# Nanobody edits against a Thalassotalea DUF2141 domain-containing protein

Target sequence: MKIKLTIATTLLTLSANVFSHSLQLEIREVKSNQGKILAQLFKGESNYQANKPMMAQQSMAKEGTLILTFSNLENGEYAIRYFHDENSDNQLATNLIGIPTEGYGYSNNAKGNFGPAKYQDMKVSIVDSDVITHSTVIY

Starting nanobody, numbered sequentially: EVQLVESGGGLVQAGGSLRLFCAASGFISDFKPAAWLRQAPGKRREWVALIRPFDITSYADSVKDRFTISRDNAKNTVSLQMNSLKPEDTAIYFCARVLSRTDVLWGQGTQVTVSS

Predicted structure:
Amino acid sequence: MKIKLTIATTLLTLSANVFSHSLQLEIREVKSNQGKILAQLFKGESNYQANKPMMAQQSMAKEGTLILTFSNLENGEYAIRYFHDENSDNQLATNLIGIPTEGYGYSNNAKGNFGPAKYQDMKVSIVDSDVITHSTVIY
Amino acid sequence: EVQLVESGGGLVQAGGSLRLFCAASGFISDFKPAAWLRQAPGKRREWVALIRPFDITSYADSVKDRFTISRDNAKNTVSLQMNSLKPEDTAIYFCARVLSRTDVLWGQGTQVTVSS
């Protein structure tokens, strides 16, 4: 009488992995397909005040609505600022009349009033989920 | 009303250095471009340097690699470091801020004189 002991090894990999999430910025009312949108992500107020971004993203501009995604983010507070770099031409050198004012904005559709937008108005919190924030470009 | 005031001009020997400063009397967003231009006697005003959002810079070919535009947003100032100065750099230097497509704010200028 043969007894077969089958050990079913269930490989339960309990890893203390950091959950990674995404933050999407929906940029609304982009006026043209020209150039790029350049964005900087800050983690926390001190990095924002120090002008020390955690990461940057860019995308070719698309008239209307454009989505930028920042991936692999831990739980925490974040802020985004961006601008529409419409002018990729070095022909700016002759005079200043007619230089496009570059469109810009901040996460949570925050506004500056006699200063840069305040971190508290821009902040977006990731708490165990992906997050979407929006901004309408200021031209 | 916001005003721009240039400083740091003066007389310097060829090969020397100067640093110009442009101070604004009120807040101007760092999303608004800042520029330096110059005008030599009897010449048209010409472009020198531009700084745009995220500190993207561009320079006239005649000053590239010798001049550096920068800004300090906490102090609301824009500066121009000028190295390896030549007599042909002699001019009145103007600071400008581009507020809109049609609205440019100008300083009164500061003289730079480079002797041979």

Every structure and change in binding described here is a computational prediction, not a measurement.

## CDR1 and CDR3 contacts

Binder F31 in CDR1 touches target R81, Y82, F83, Y104 and Y106, while V98 in CDR3 meets target L96. What do F31M and V98N do together?

Result: This mutant is expected to be a stronger binder and becomes the running best. M31 keeps target R81 and Y104. N98 lies against target I99 and T101 and hydrogen-bonds to the P100 backbone. An amide may suit this loop, though either edit could be responsible.

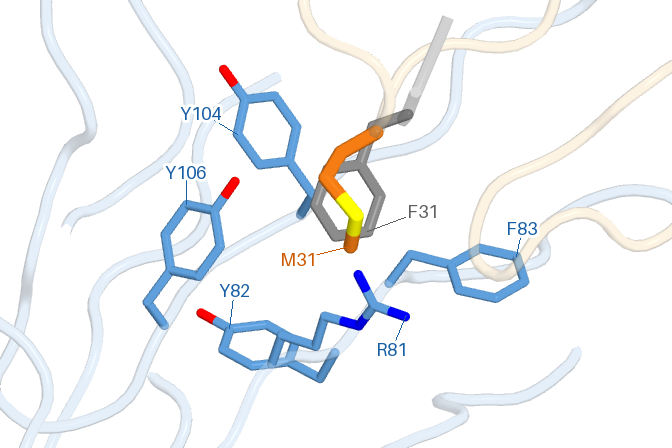
F31M beside target R81, Y82, F83, Y104 and Y106, with the old side chain gray, the new orange and the target blue. Throughout, dashed lines are the polar contacts of just the one model drawn; the text counts only contacts that most of the models share.

## Around the target's strands

In CDR1, S29 touches target Y104; in CDR2, F54 rests on target L38–Q40 and R81–F83. How does S29R with F54Y fare?

Result: A far weaker binder is expected, and the edits are dropped. No reliable pose emerges. The added hydroxyl or the bulky arginine may be hard to accommodate.

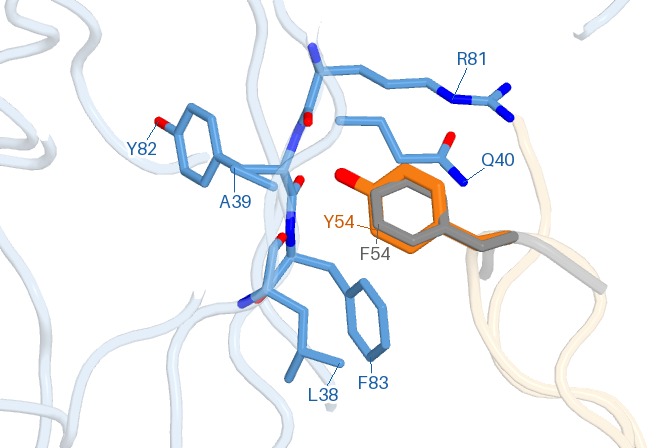
F54Y overlaid on the earlier pose, with target L38–Q40 and R81–F83.

P53 in CDR2 sits against target F83. What follows from P53L?

Result: The mutant is expected to bind more weakly, so proline stays. Leucine keeps target F83 and reaches E102 and Y104, but binder P33 and K32 lose their respective contacts with those two, and R52 loses a salt bridge to target D89. Leucine may displace its neighbours or loosen the loop.

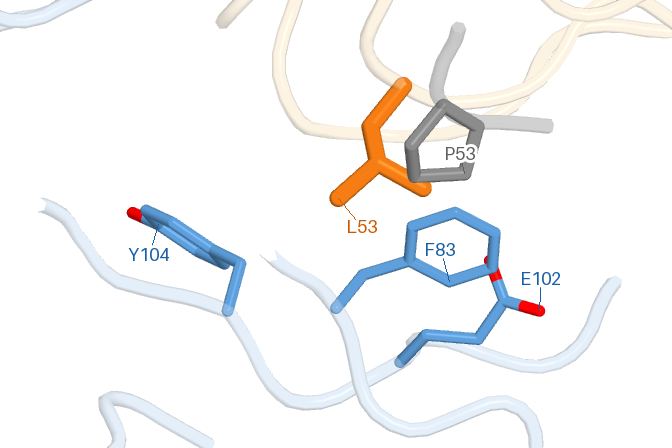
P53L with target F83, E102 and Y104.

## The target's loops and adjoining strands

In CDR1, K32 touches target Y104 and hydrogen-bonds to the Y139 backbone, while A35 meets target I99. What happens with K32R and A35K?

Result: Stronger binding is expected, and both edits join the running best. R32 preserves the lysine's contacts, and K35 hydrogen-bonds to the backbone of target I97. That longer reach plausibly helps, although neither edit is tested alone.

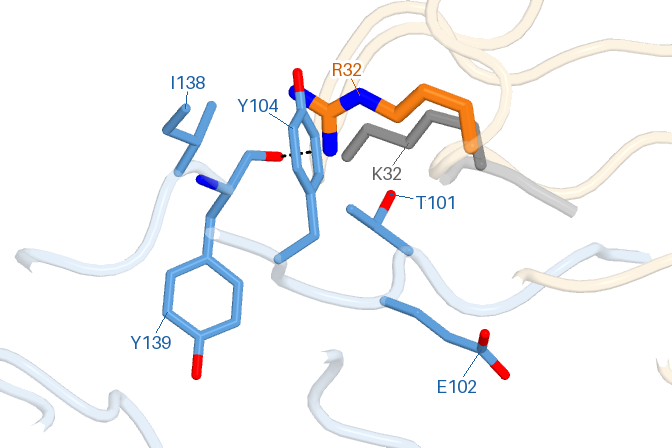
K32R near target E102, Y104 and Y139.

Binder F54 covers target L38–Q40 and R81–F83. R101 in CDR3 touches target K31, forms a salt bridge with E86 and pairs backbones with Y139. How do F54N and R101N affect binding?

Result: This pair is expected to make a far weaker binder and is discarded. N54 retains only target Q40 and F83, while N101 trades its former partners for hydrogen bonds with target T101. These apparently cannot make up for losing the ring and the salt bridge.

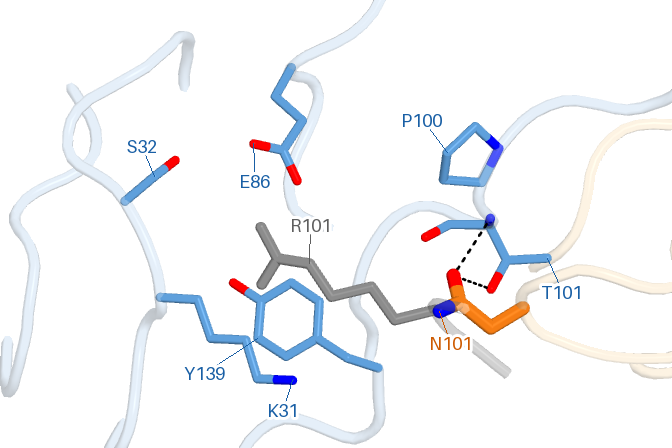
R101N among target K31, E86, T101 and Y139.

P33 in CDR1 grazes target E102, and R52 in CDR2 forms salt bridges with target D85 and E102. What comes of P33A with R52K?

Result: The mutant becomes the running best, as it is expected to be a stronger binder. The A33 backbone hydrogen-bonds to target E102, K52 keeps the bridge to target D85, and binder R32 takes over the bridge to E102. Unlike proline, alanine has a backbone NH to donate, which may explain part of the joint gain.

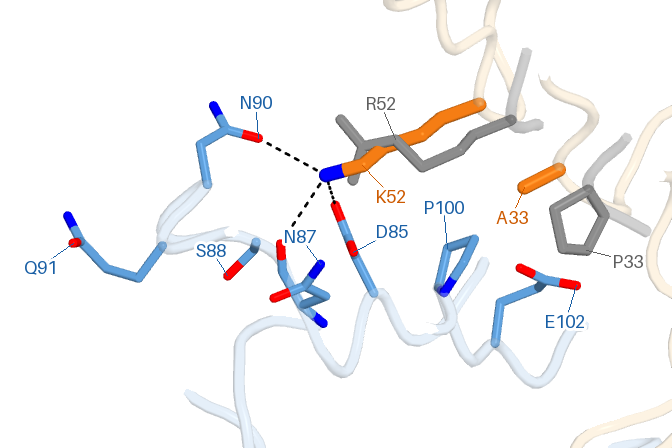
R52K and P33A with target D85, P100 and E102.

F27 in CDR1 lies against target F114 and G115. Binder R32 touches target Y104, pairs with E102's charge and hydrogen-bonds to the E102 and Y139 backbones. What is the effect of F27K plus R32H?

Result: Binding is expected to weaken, and the running best stands. K27 keeps only target F114, and H32 only target Y104. Histidine, shorter and mostly neutral, probably cannot sustain arginine's polar network, though F27K may also contribute.

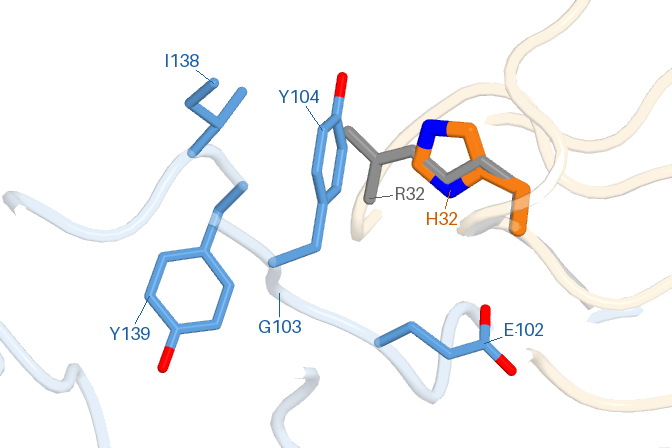
R32H beside target E102, Y104 and Y139.

Binder K52 forms a salt bridge with target D85, while R101 forms one with target E86, touches T101 and pairs backbones with Y139. Where do K52F and R101K lead?

Result: A weaker binder is expected, so neither edit is kept. F52 finds target F83, L92 and P100 but gives up D85. K101 holds target E86 without the Y139 backbone bond, and binder R32 loses its bridge to target E102. The added nonpolar contact seems a poor exchange.

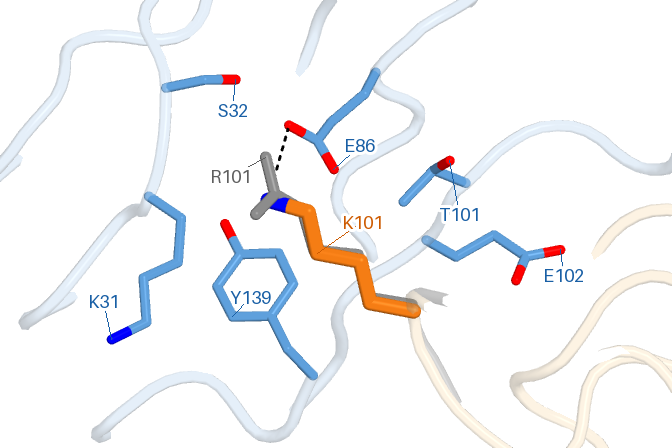
R101K with target E86, T101 and Y139.

Binder R32 engages target E102, Y104 and Y139, whereas S100 in CDR3 only brushes Y139. How does R32S with S100G compare?

Result: It is expected to bind more weakly than the running best and is set aside. S32 scarcely reaches target E102, and G100 still just skims target Y139. Losing arginine's network is the likely cost, though glycine could also loosen CDR3.

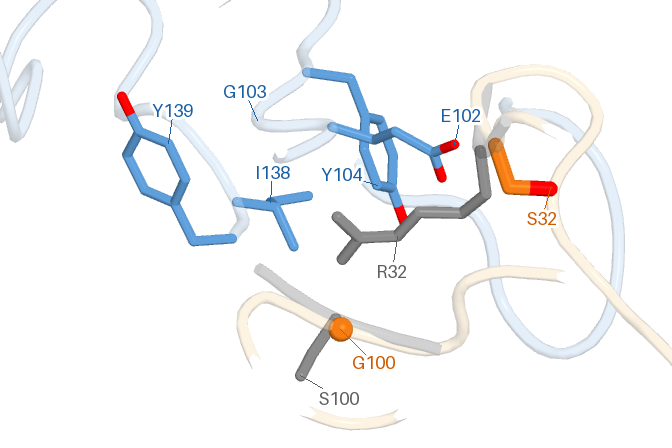
R32S and S100G near target E102, Y104 and Y139.

Binder F27 contacts target F114 and G115, and the A33 backbone bonds to target E102. What do F27S and A33Y change?

Result: Binding is expected to be about the same, leaving the running best in place. S27 touches target F114 and hydrogen-bonds to its backbone. Y33 keeps its backbone bond, contacts target F83 and hydrogen-bonds to D85. Both edits may be neutral, or their effects may cancel.

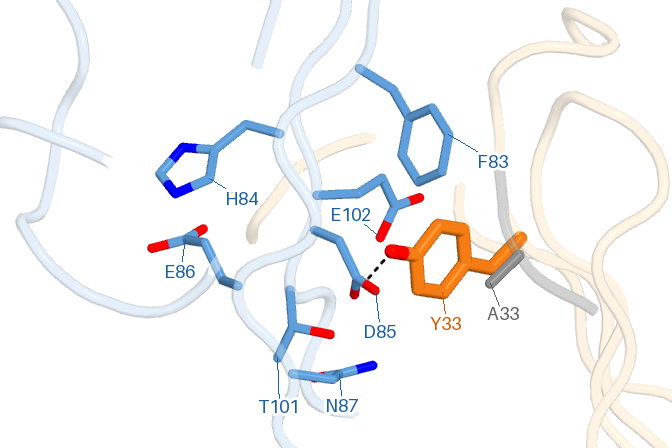
A33Y with target F83, D85 and E102.

## CDR2 on the strand surface

The ring of binder F54 spans target L38–Q40 and R81–F83. What does F54G do alone?

Result: The mutant is expected to be a far weaker binder and is not retained. It has no dependable pose. This single edit isolates position 54, suggesting that the ring anchors the nanobody across the strands.

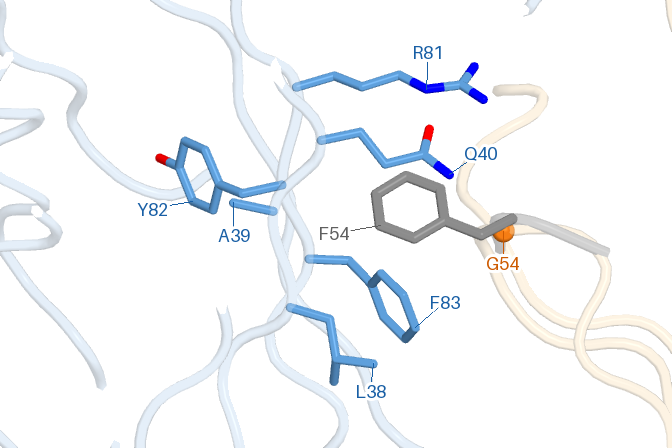
F54G superimposed on the earlier pose, with target L38–Q40 and R81–F83.

Binder K52 pairs with target D85, and F54 occupies the same strand patch. What about K52N with F54H?

Result: Far weaker binding is expected, and both edits are dropped. The complex cannot be placed with confidence. Histidine may be too small and polar for the patch, while asparagine removes the charge facing target D85.

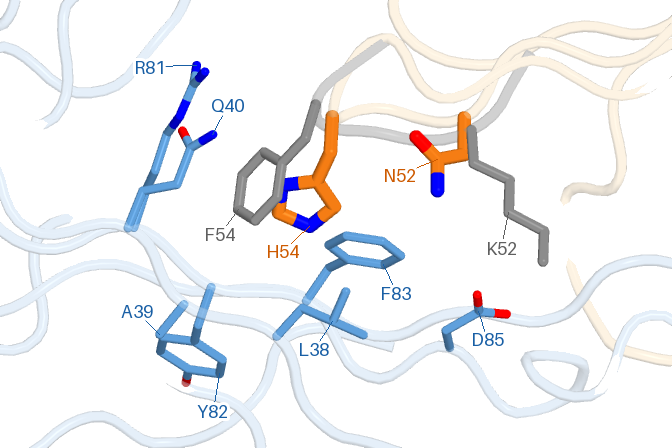
F54H and K52N on the earlier pose, with target L38–Q40, R81–F83 and D85.

## The interface rim

G26 in CDR1 has no consistent contact with the target. How does G26D fare?

Result: This mutant is expected to be a stronger binder and takes over as the running best. D26 makes no lasting contact either, and binder S29 loses touch with target Y104. The contacts do not explain the gain.

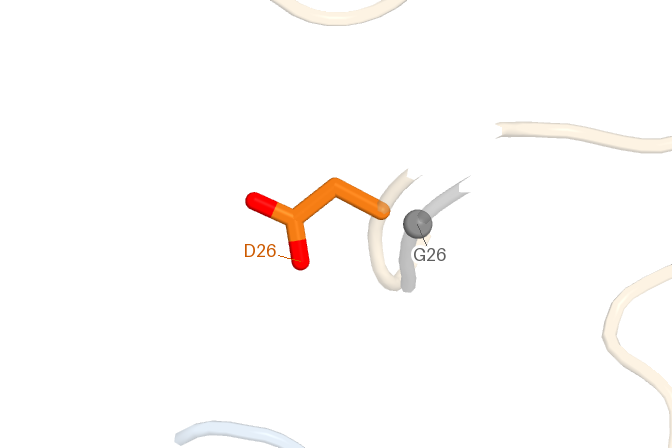
G26D, with no target residue near enough to draw.

## CDR2 beside target P100 and F83

Binder L50 leans on target P100. What happens with L50F?

Result: Expected binding is essentially unchanged, so leucine stays. F50 adds target D89 and L92, while binder V104 replaces N98 against target I99. There seems to be room for a ring, but little benefit from it.

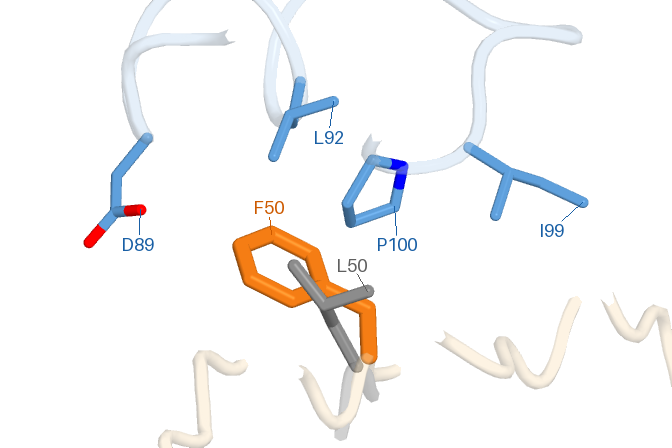
L50F among target D89, L92, I99 and P100.

Binder P53 still touches target F83. What is the effect of P53E?

Result: A far weaker binder is expected, and the running best holds. E53 still meets target F83, but the pose shifts: binder M31 loses target Y82 and Y104, and F27 loses target G115. As with leucine, proline's rigidity may be missed, and a negative charge near target E102 could add to the cost.

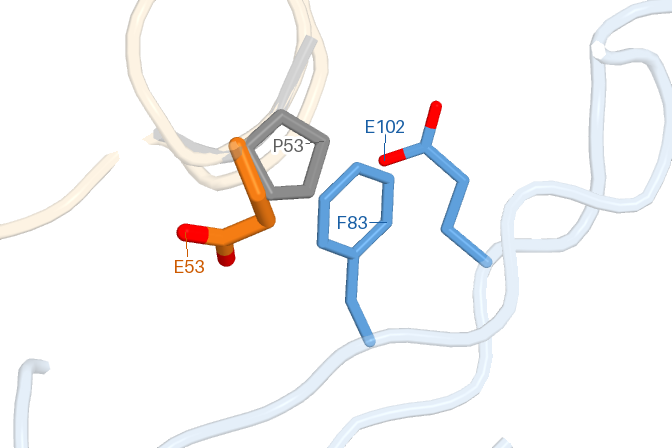
P53E with target F83 and E102.

## The whole interface

The overall best design carries G26D, F31M, K32R, P33A, A35K, R52K and V98N. It is expected to be a far stronger binder than the start, and its interface is predicted with confidence.

Its sequence: EVQLVESGGGLVQAGGSLRLFCAASDFISDMRAAKWLRQAPGKRREWVALIKPFDITSYADSVKDRFTISRDNAKNTVSLQMNSLKPEDTAIYFCARNLSRTDVLWGQGTQVTVSS

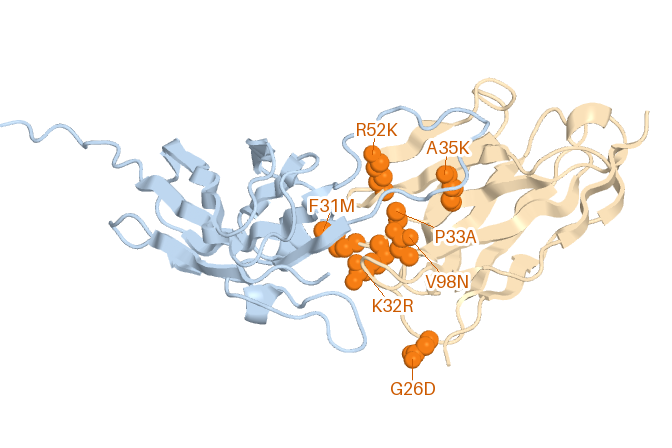
The final complex, with the target pale blue, the binder pale orange and side chains changed from the start as orange spheres.

The predictions favor phenylalanine at binder position 54, lying across target L38–Q40 and R81–F83, with proline at 53 against target F83. Single edits support both choices.

They also favor positive side chains facing the target's acids: binder R32 with target E102, K52 with D85 and R101 with E86. The preferred design adds a free backbone NH at 33, M31 against the strands, and K35 and N98 bonding to the target's loop backbone. These preferences come from paired edits, so individual credit is uncertain. Aspartate at 26 is favored for no evident reason.

The changes to avoid, on these predictions, are replacing P53, making position 54 smaller or more polar, and removing the positive charge at 32, 52 or 101. Extra contact alone, as with L53 or F50, brings no expected gain.